User: The target is a CopG family transcriptional regulator from Chloroflexota.

Target sequence: MIHRNDITAKIYERLSGQINDATLAAWAFDHFYAIEQAEEEVEANAQELVADALDELMFADEKPFALDDADLRRLIARLQQP

Starting nanobody, numbered sequentially: QVKLQESGGGLVQPGESLTLSCAVSVRVSGAIRLGWYRQAPGKQREMVASILSYGLKVYLDSVKGRFTVSRDNTKNTVKLQMNSLKPEDTAIYYCNAFQKLRPGSVEYWGQGTQVTVSS

In silico complex, binder last:
């Protein structure tokens, strides 16, 4: 099961330099694919927030879709909303 | 193979509206973004609007609030509603599909449709 906090934690790893954009995008793509194949469940009542976040992140290693640190922090804030 | 065909361009006055349509020849699924780019004479092509795989929409700041992108999966079409048009919106508008694979990616472009807003 993937939770909003799993995504925010991975974004923080990117922001701290522990992983790069390619690693973050690959992580997001693998979760997107697992959800699409019904191999992974999503946190209750967070399906749209998680899906939107994974969608943005899985393209973030591609030039027209790259996310800078400010974009990533806005995504964290969106995921932490009640 | 995905083929994209734009329609709906034309000549309009400032403040008027246009709707662009893009016919997508086949149903696309998976990690894909559909959207609109534009290129004015002497300028680089820029992304105007994009619909992400789950339906989230992203816009160029200068068109936000004026343009709306939408997708109709039953008709295999992507539309761009352009309101409050300005002379600076004059450009060739291209439909685009960007599909992420693992590894790599595939990108598809339409032929473009001209939008001219008289000054």

All structures and binding effects discussed here are computed rather than measured.

What does G55K/R102Y do to the nanobody?

Reply: It is predicted to bind worse. In CDR3, R102 forms a salt bridge with target D30 and leans on F29. Tyrosine keeps F29, reaches A25 and A26 and hydrogen-bonds to the M58 backbone, but gives up the charge pair. Position 55 in CDR2 only grazes the target either way. The lost bridge may be the cost, though the substitutions are not separated. The starting design remains the template.

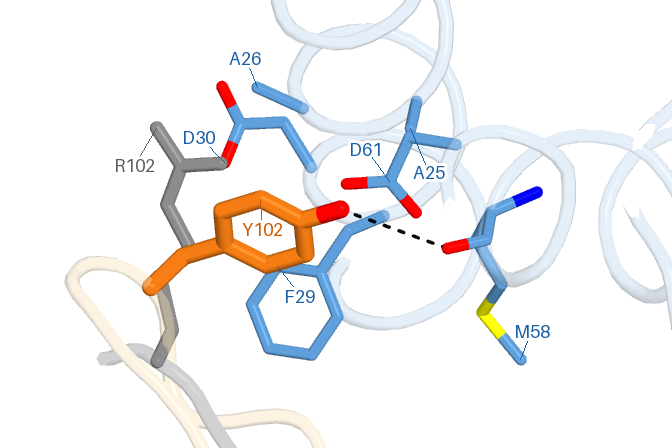
R102Y near target F29, D30 and M58, with the old side chain gray, the new one orange and target residues blue. The close-ups each come from a single predicted structure, whose polar contacts are dashed; only those that persist from model to model count as bonds in the text.

User: What about A31S/Y54F?

Reply: This variant is also predicted to bind worse. A31 in CDR1 nestles among target F29, F32, M58 and F59, whereas the more polar serine only brushes the last two. In CDR2, phenylalanine lacks the hydroxyl with which Y54 bonds to target E36, and the backbone hydrogen bond to D55 goes too. Either loss could matter, and neither substitution is kept.

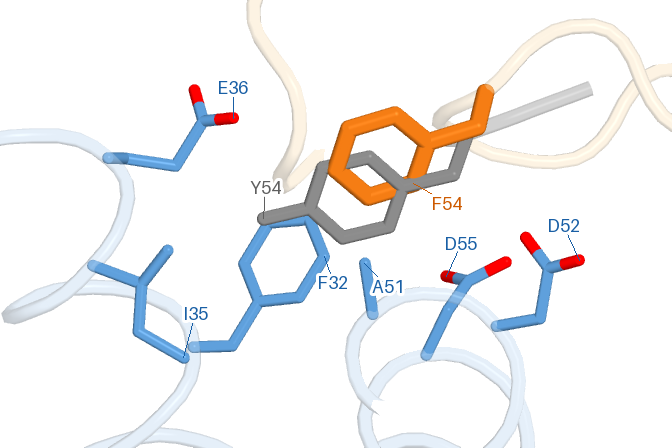
Y54F with target F32, E36, A51 and D55.

User: And I32F/R33Y, both in CDR1?

Reply: The pair is predicted to bind better and becomes the template. R33 lies against target F59 and F65 and bonds to the D55 backbone. Tyrosine drops that bond but adds P64, and nanobody L52 now meets F59 and F65 as well. A ring plausibly suits this nonpolar patch better than a charged group. Position 32 hardly reaches F59 before or after, although an indirect contribution is possible.

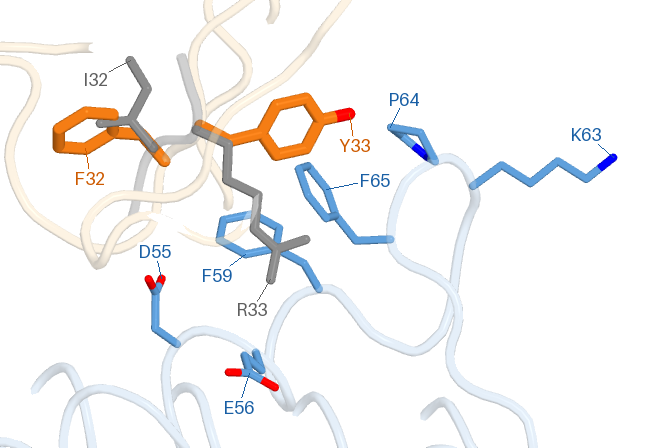
R33Y and I32F beside target D55, F59, P64 and F65.

User: How does G30L/I51M fare?

Reply: Predicted binding is far worse, so the template stays. The backbone of nanobody G30 hydrogen-bonds to target E36, while leucine only skims E36 and Y33. Nanobody A31 also loses target F29, suggesting that CDR1 sits differently. Position 51 remains marginal to target F65, so the contacts say little about the methionine.

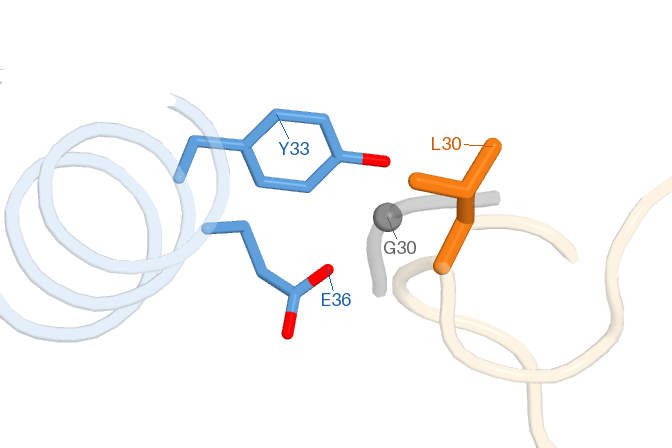
G30L near target Y33 and E36.

User: What happens with G30D/S53L?

Reply: This one is predicted to bind better, and both substitutions join the template. L53 in CDR2 retains the backbone hydrogen bond to target D55 and adds nonpolar contact with target F32. Nanobody D30 preserves the backbone bond to E36, though it brings two negative charges close together. The leucine contact may outweigh that repulsion, but no variant isolates it.

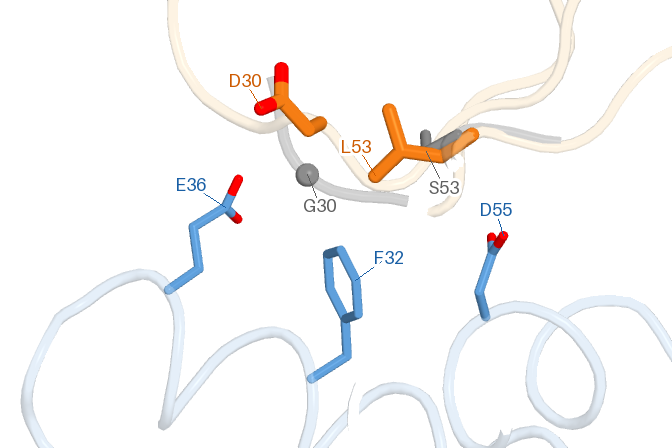
S53L and G30D with target F32, E36 and D55.

User: What is the effect of V28T/Y33H?

Reply: The variant is predicted to bind far worse and is dropped. Nanobody H33 keeps target F59 and F65 and bonds to D55, but loses P64. The nanobody settles differently, with A31 leaving target F29 and M58. Since position 28 makes no lasting contact in either form, the smaller, more polar ring at 33 is the likelier cause.

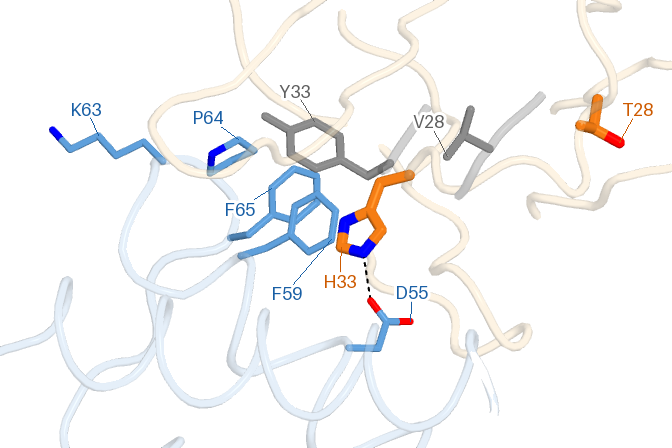
Y33H and V28T, with target D55, F59, P64 and F65.

User: How about Y54S/L56Y in CDR2?

Reply: Binding is predicted to be better, making this the new template. Serine gives up the tyrosine's contact with target A51, but keeps the backbone bond to D55 and adds hydrogen bonds to D55 and E56. A small hydroxyl group seems well matched to these acids. Y56 retains the leucine's contacts with target E56 and F65 and extends to L67. Both could contribute.

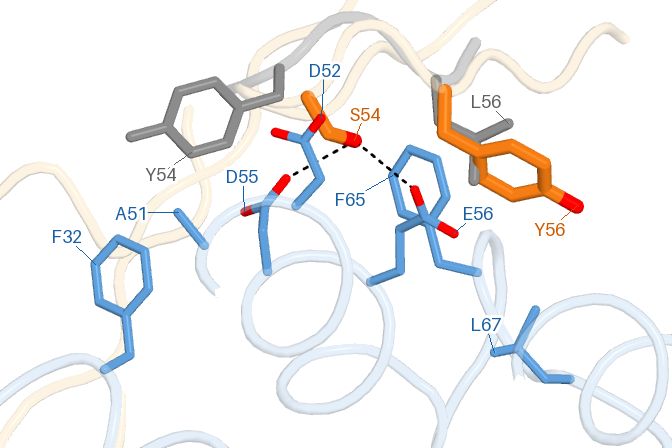
Y54S and L56Y among target D52, D55, E56, F65 and L67.

User: What does L52Y/L101V give?

Reply: It is predicted to bind far worse, with no reliable placement on the target, so the template is unchanged. L52 in CDR2 sits between target D55, E56, F59 and F65, where a tyrosine may be too bulky. L101 in CDR3 only grazes target F29, making it the weaker suspect.

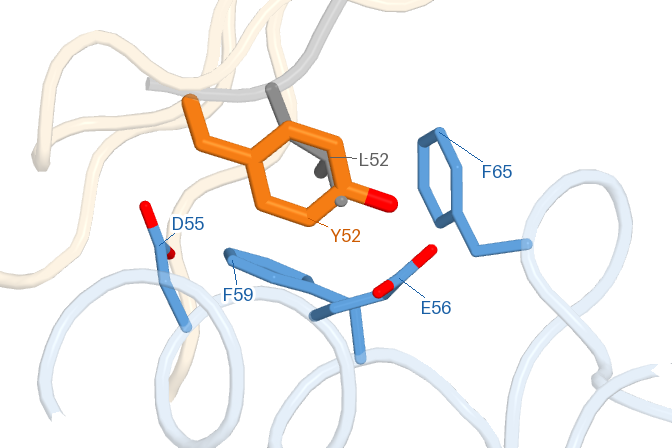
L52Y with target D55, E56, F59 and F65.

User: And A31G/Y33M?

Reply: These are predicted to bind worse and are not carried forward. Without the alanine's methyl group, position 31 loses target F29, F32 and M58. Methionine at 33 holds F59 and F65 but misses P64. The binding orientation changes, and nanobody S29 and D30 lose their hydrogen bonds to target E36. Both original side chains may help seat CDR1.

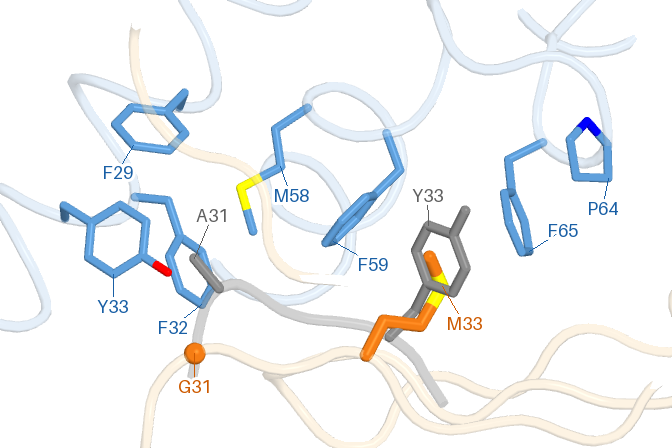
Y33M and A31G near target F29, F32, M58, F59, P64 and F65.

User: What if Y33M is paired with Y56K?

Reply: That combination is predicted to bind far worse, and the template stands. M33 again misses target P64, the nanobody moves, and the CDR1 bonds to E36 disappear. K56 gains a salt bridge with target E56, but abandons F65 and L67 and approaches the positively charged R78. The new bridge apparently cannot make up for what the two tyrosines provide.

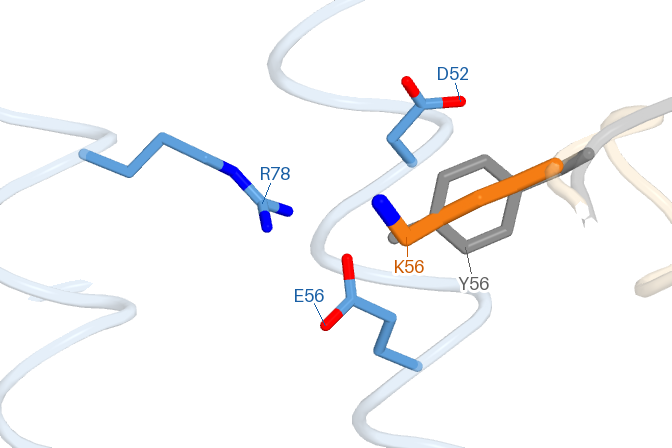
Y56K with target D52, E56 and R78, the old binder overlaid on the new pose.

User: How does Y33F/S50T compare?

Reply: It is predicted to bind far worse and is set aside. Nanobody F33 still meets target F59 and F65, trading P64 for E62. Position 50 touches F65 as either serine or threonine, and nanobody S54 loses its bond to target E56. The missing tyrosine hydroxyl or the added threonine methyl could be responsible, but these modest contact changes do not explain so large a drop.

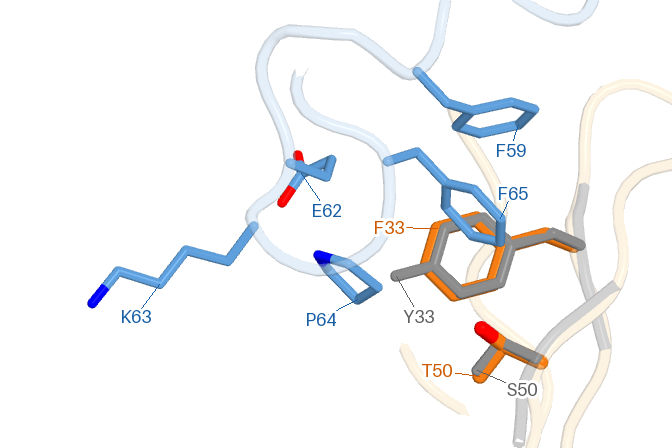
Y33F and S50T beside target F59, E62, P64 and F65.

User: What about S54I/Y56L?

Reply: The prediction is worse binding, so the template keeps S54 and Y56. Isoleucine rests against target D52, D55 and E56 but makes none of the serine's hydrogen bonds, and the backbone bond from nanobody L53 to D55 also goes. Leucine at 56 falls short of target L67. A purely nonpolar side chain at 54 probably leaves the acids without a partner.

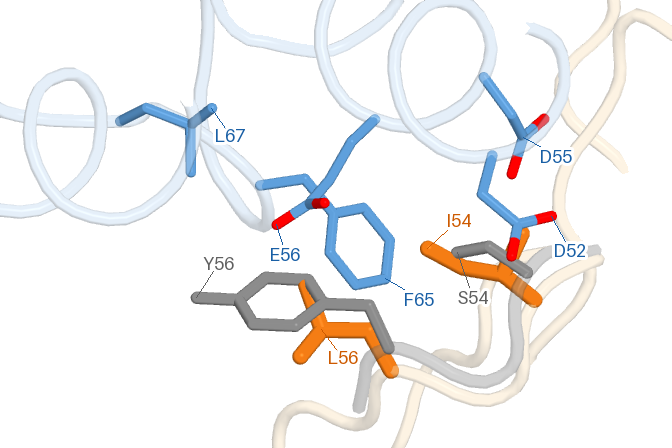
S54I and Y56L with target D52, D55, E56, F65 and L67.

User: And L52E/K57R?

Reply: The variant is predicted to bind far worse and is not kept. No dependable complex emerges, so there are no new contacts to read. Glutamate would put a negative charge beside target D55 and E56 and remove the leucine's nonpolar fit with F59 and F65. That seems more disruptive than a conservative change at 57, which has little contact with the target.

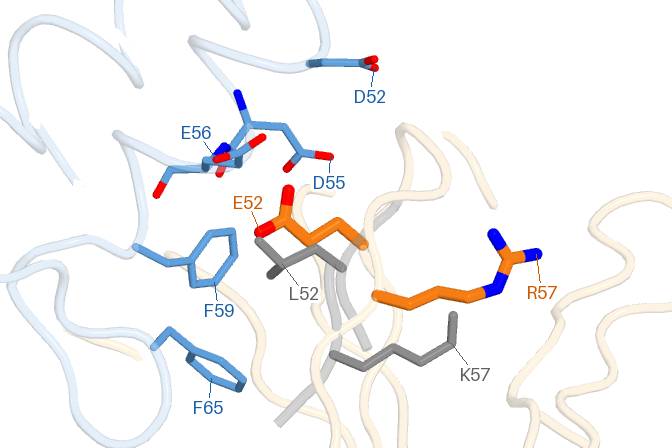
L52E and K57R near target D55, E56, F59 and F65.

User: What comes of L52Y/S54Y?

Reply: Again binding is predicted to be far worse, with the placement uncertain, and the template holds. Two large rings replace the leucine beside target F59 and F65 and the serine bonded to D55 and E56. Earlier templates accommodate Y54, while both L52Y variants lack a clear binding mode, which points toward crowding at 52.

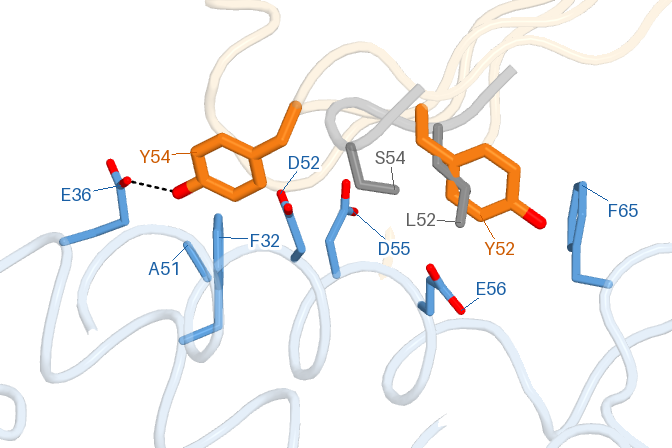
S54Y and L52Y with target D52, D55, E56 and F65.

User: What does I51L/S54D do?

Reply: It is predicted to bind far worse, so neither substitution stays. Nanobody D54 keeps the backbone bond to target D55, but loses the serine's other hydrogen bonds and sits close to three acids, D52, D55 and E56. Repulsion is the likely explanation, since position 51 remains at the fringe of target F65.

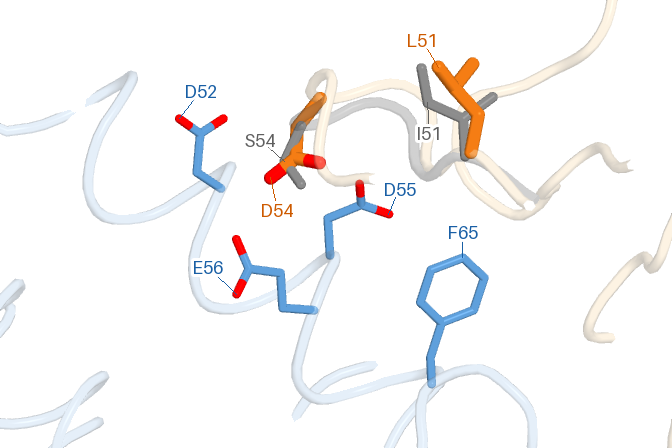
S54D and I51L near target D52, D55, E56 and F65.

User: How does S54T/Y56W turn out?

Reply: It is predicted to bind worse, leaving the template as it is. Threonine has a hydroxyl, yet retains only the backbone bond to target D55, perhaps because its branch changes where the hydroxyl points. Tryptophan touches target F65 but loses E56 and L67, so the larger ring reaches fewer partners.

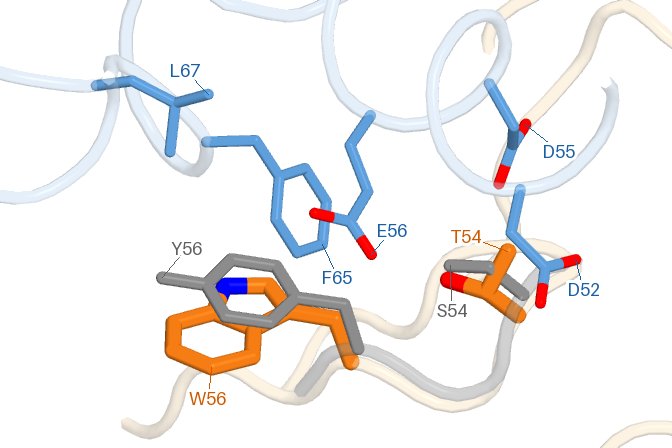
S54T and Y56W with target D52, D55, E56, F65 and L67.

User: And Y33F/K100M?

Reply: This pair is predicted to bind far worse, has no trustworthy docking position, and is discarded. K100 in CDR3 lies along target F29 and F59, hydrogen-bonds to the M58 backbone and forms a salt bridge with D61. Methionine could mimic its nonpolar stem but not its charged tip. Y33F also appears in another much poorer variant, so the lysine's share is unclear.

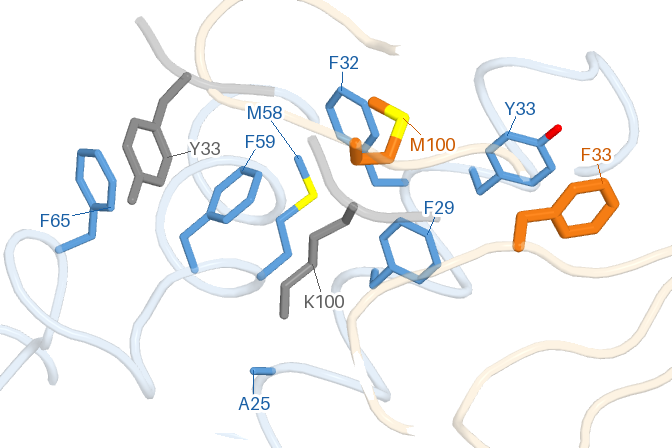
K100M and Y33F among target F29, M58, F59 and F65.

User: Which design is best overall?

Reply: The template reached with Y54S/L56Y, which carries G30D/I32F/R33Y/S53L/Y54S/L56Y. It is predicted to bind far better than the starting nanobody, and its modelled interface is confident.

Final sequence: QVKLQESGGGLVQPGESLTLSCAVSVRVSDAFYLGWYRQAPGKQREMVASILLSGYKVYLDSVKGRFTVSRDNTKNTVKLQMNSLKPEDTAIYYCNAFQKLRPGSVEYWGQGTQVTVSS

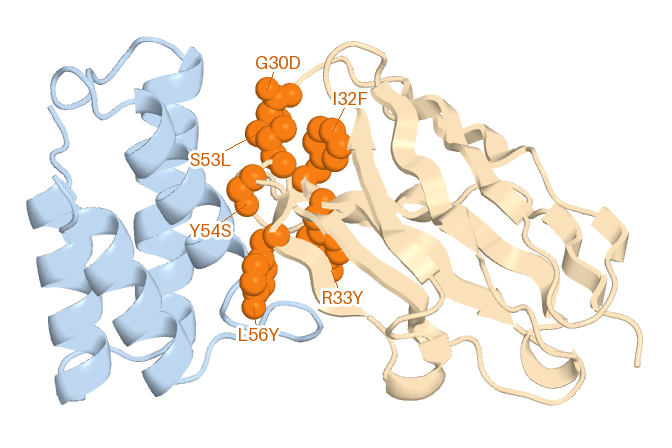
The whole final complex, with the target pale blue, the binder pale orange and side chains that differ from the start as orange spheres.

User: What does this target want from a binder?

Reply: The predictions favor nonpolar contact with its phenylalanines, bordered by polar groups matched to its acids. Substitutions come in pairs, so each preference is an inference.

On the nanobody, Y33, L52 and Y56 surround target F65 and between them reach F59, P64 and L67, while the small A31 fits against target F29, F32 and M58. S54 supplies a compact hydrogen-bond donor for target D55 and E56, helped by the backbone of L53. Nanobody S29 and the backbone at 30 hold target E36, and the positive K100 and R102 pair with target D61 and D30.

The predictions disfavor replacing Y33, adding bulk or negative charge at 52, and swapping A31 for glycine or serine. They also argue against acidic or branched side chains at 54, losing the reach to target L67 from 56, and removing the positive charges at 100 and 102.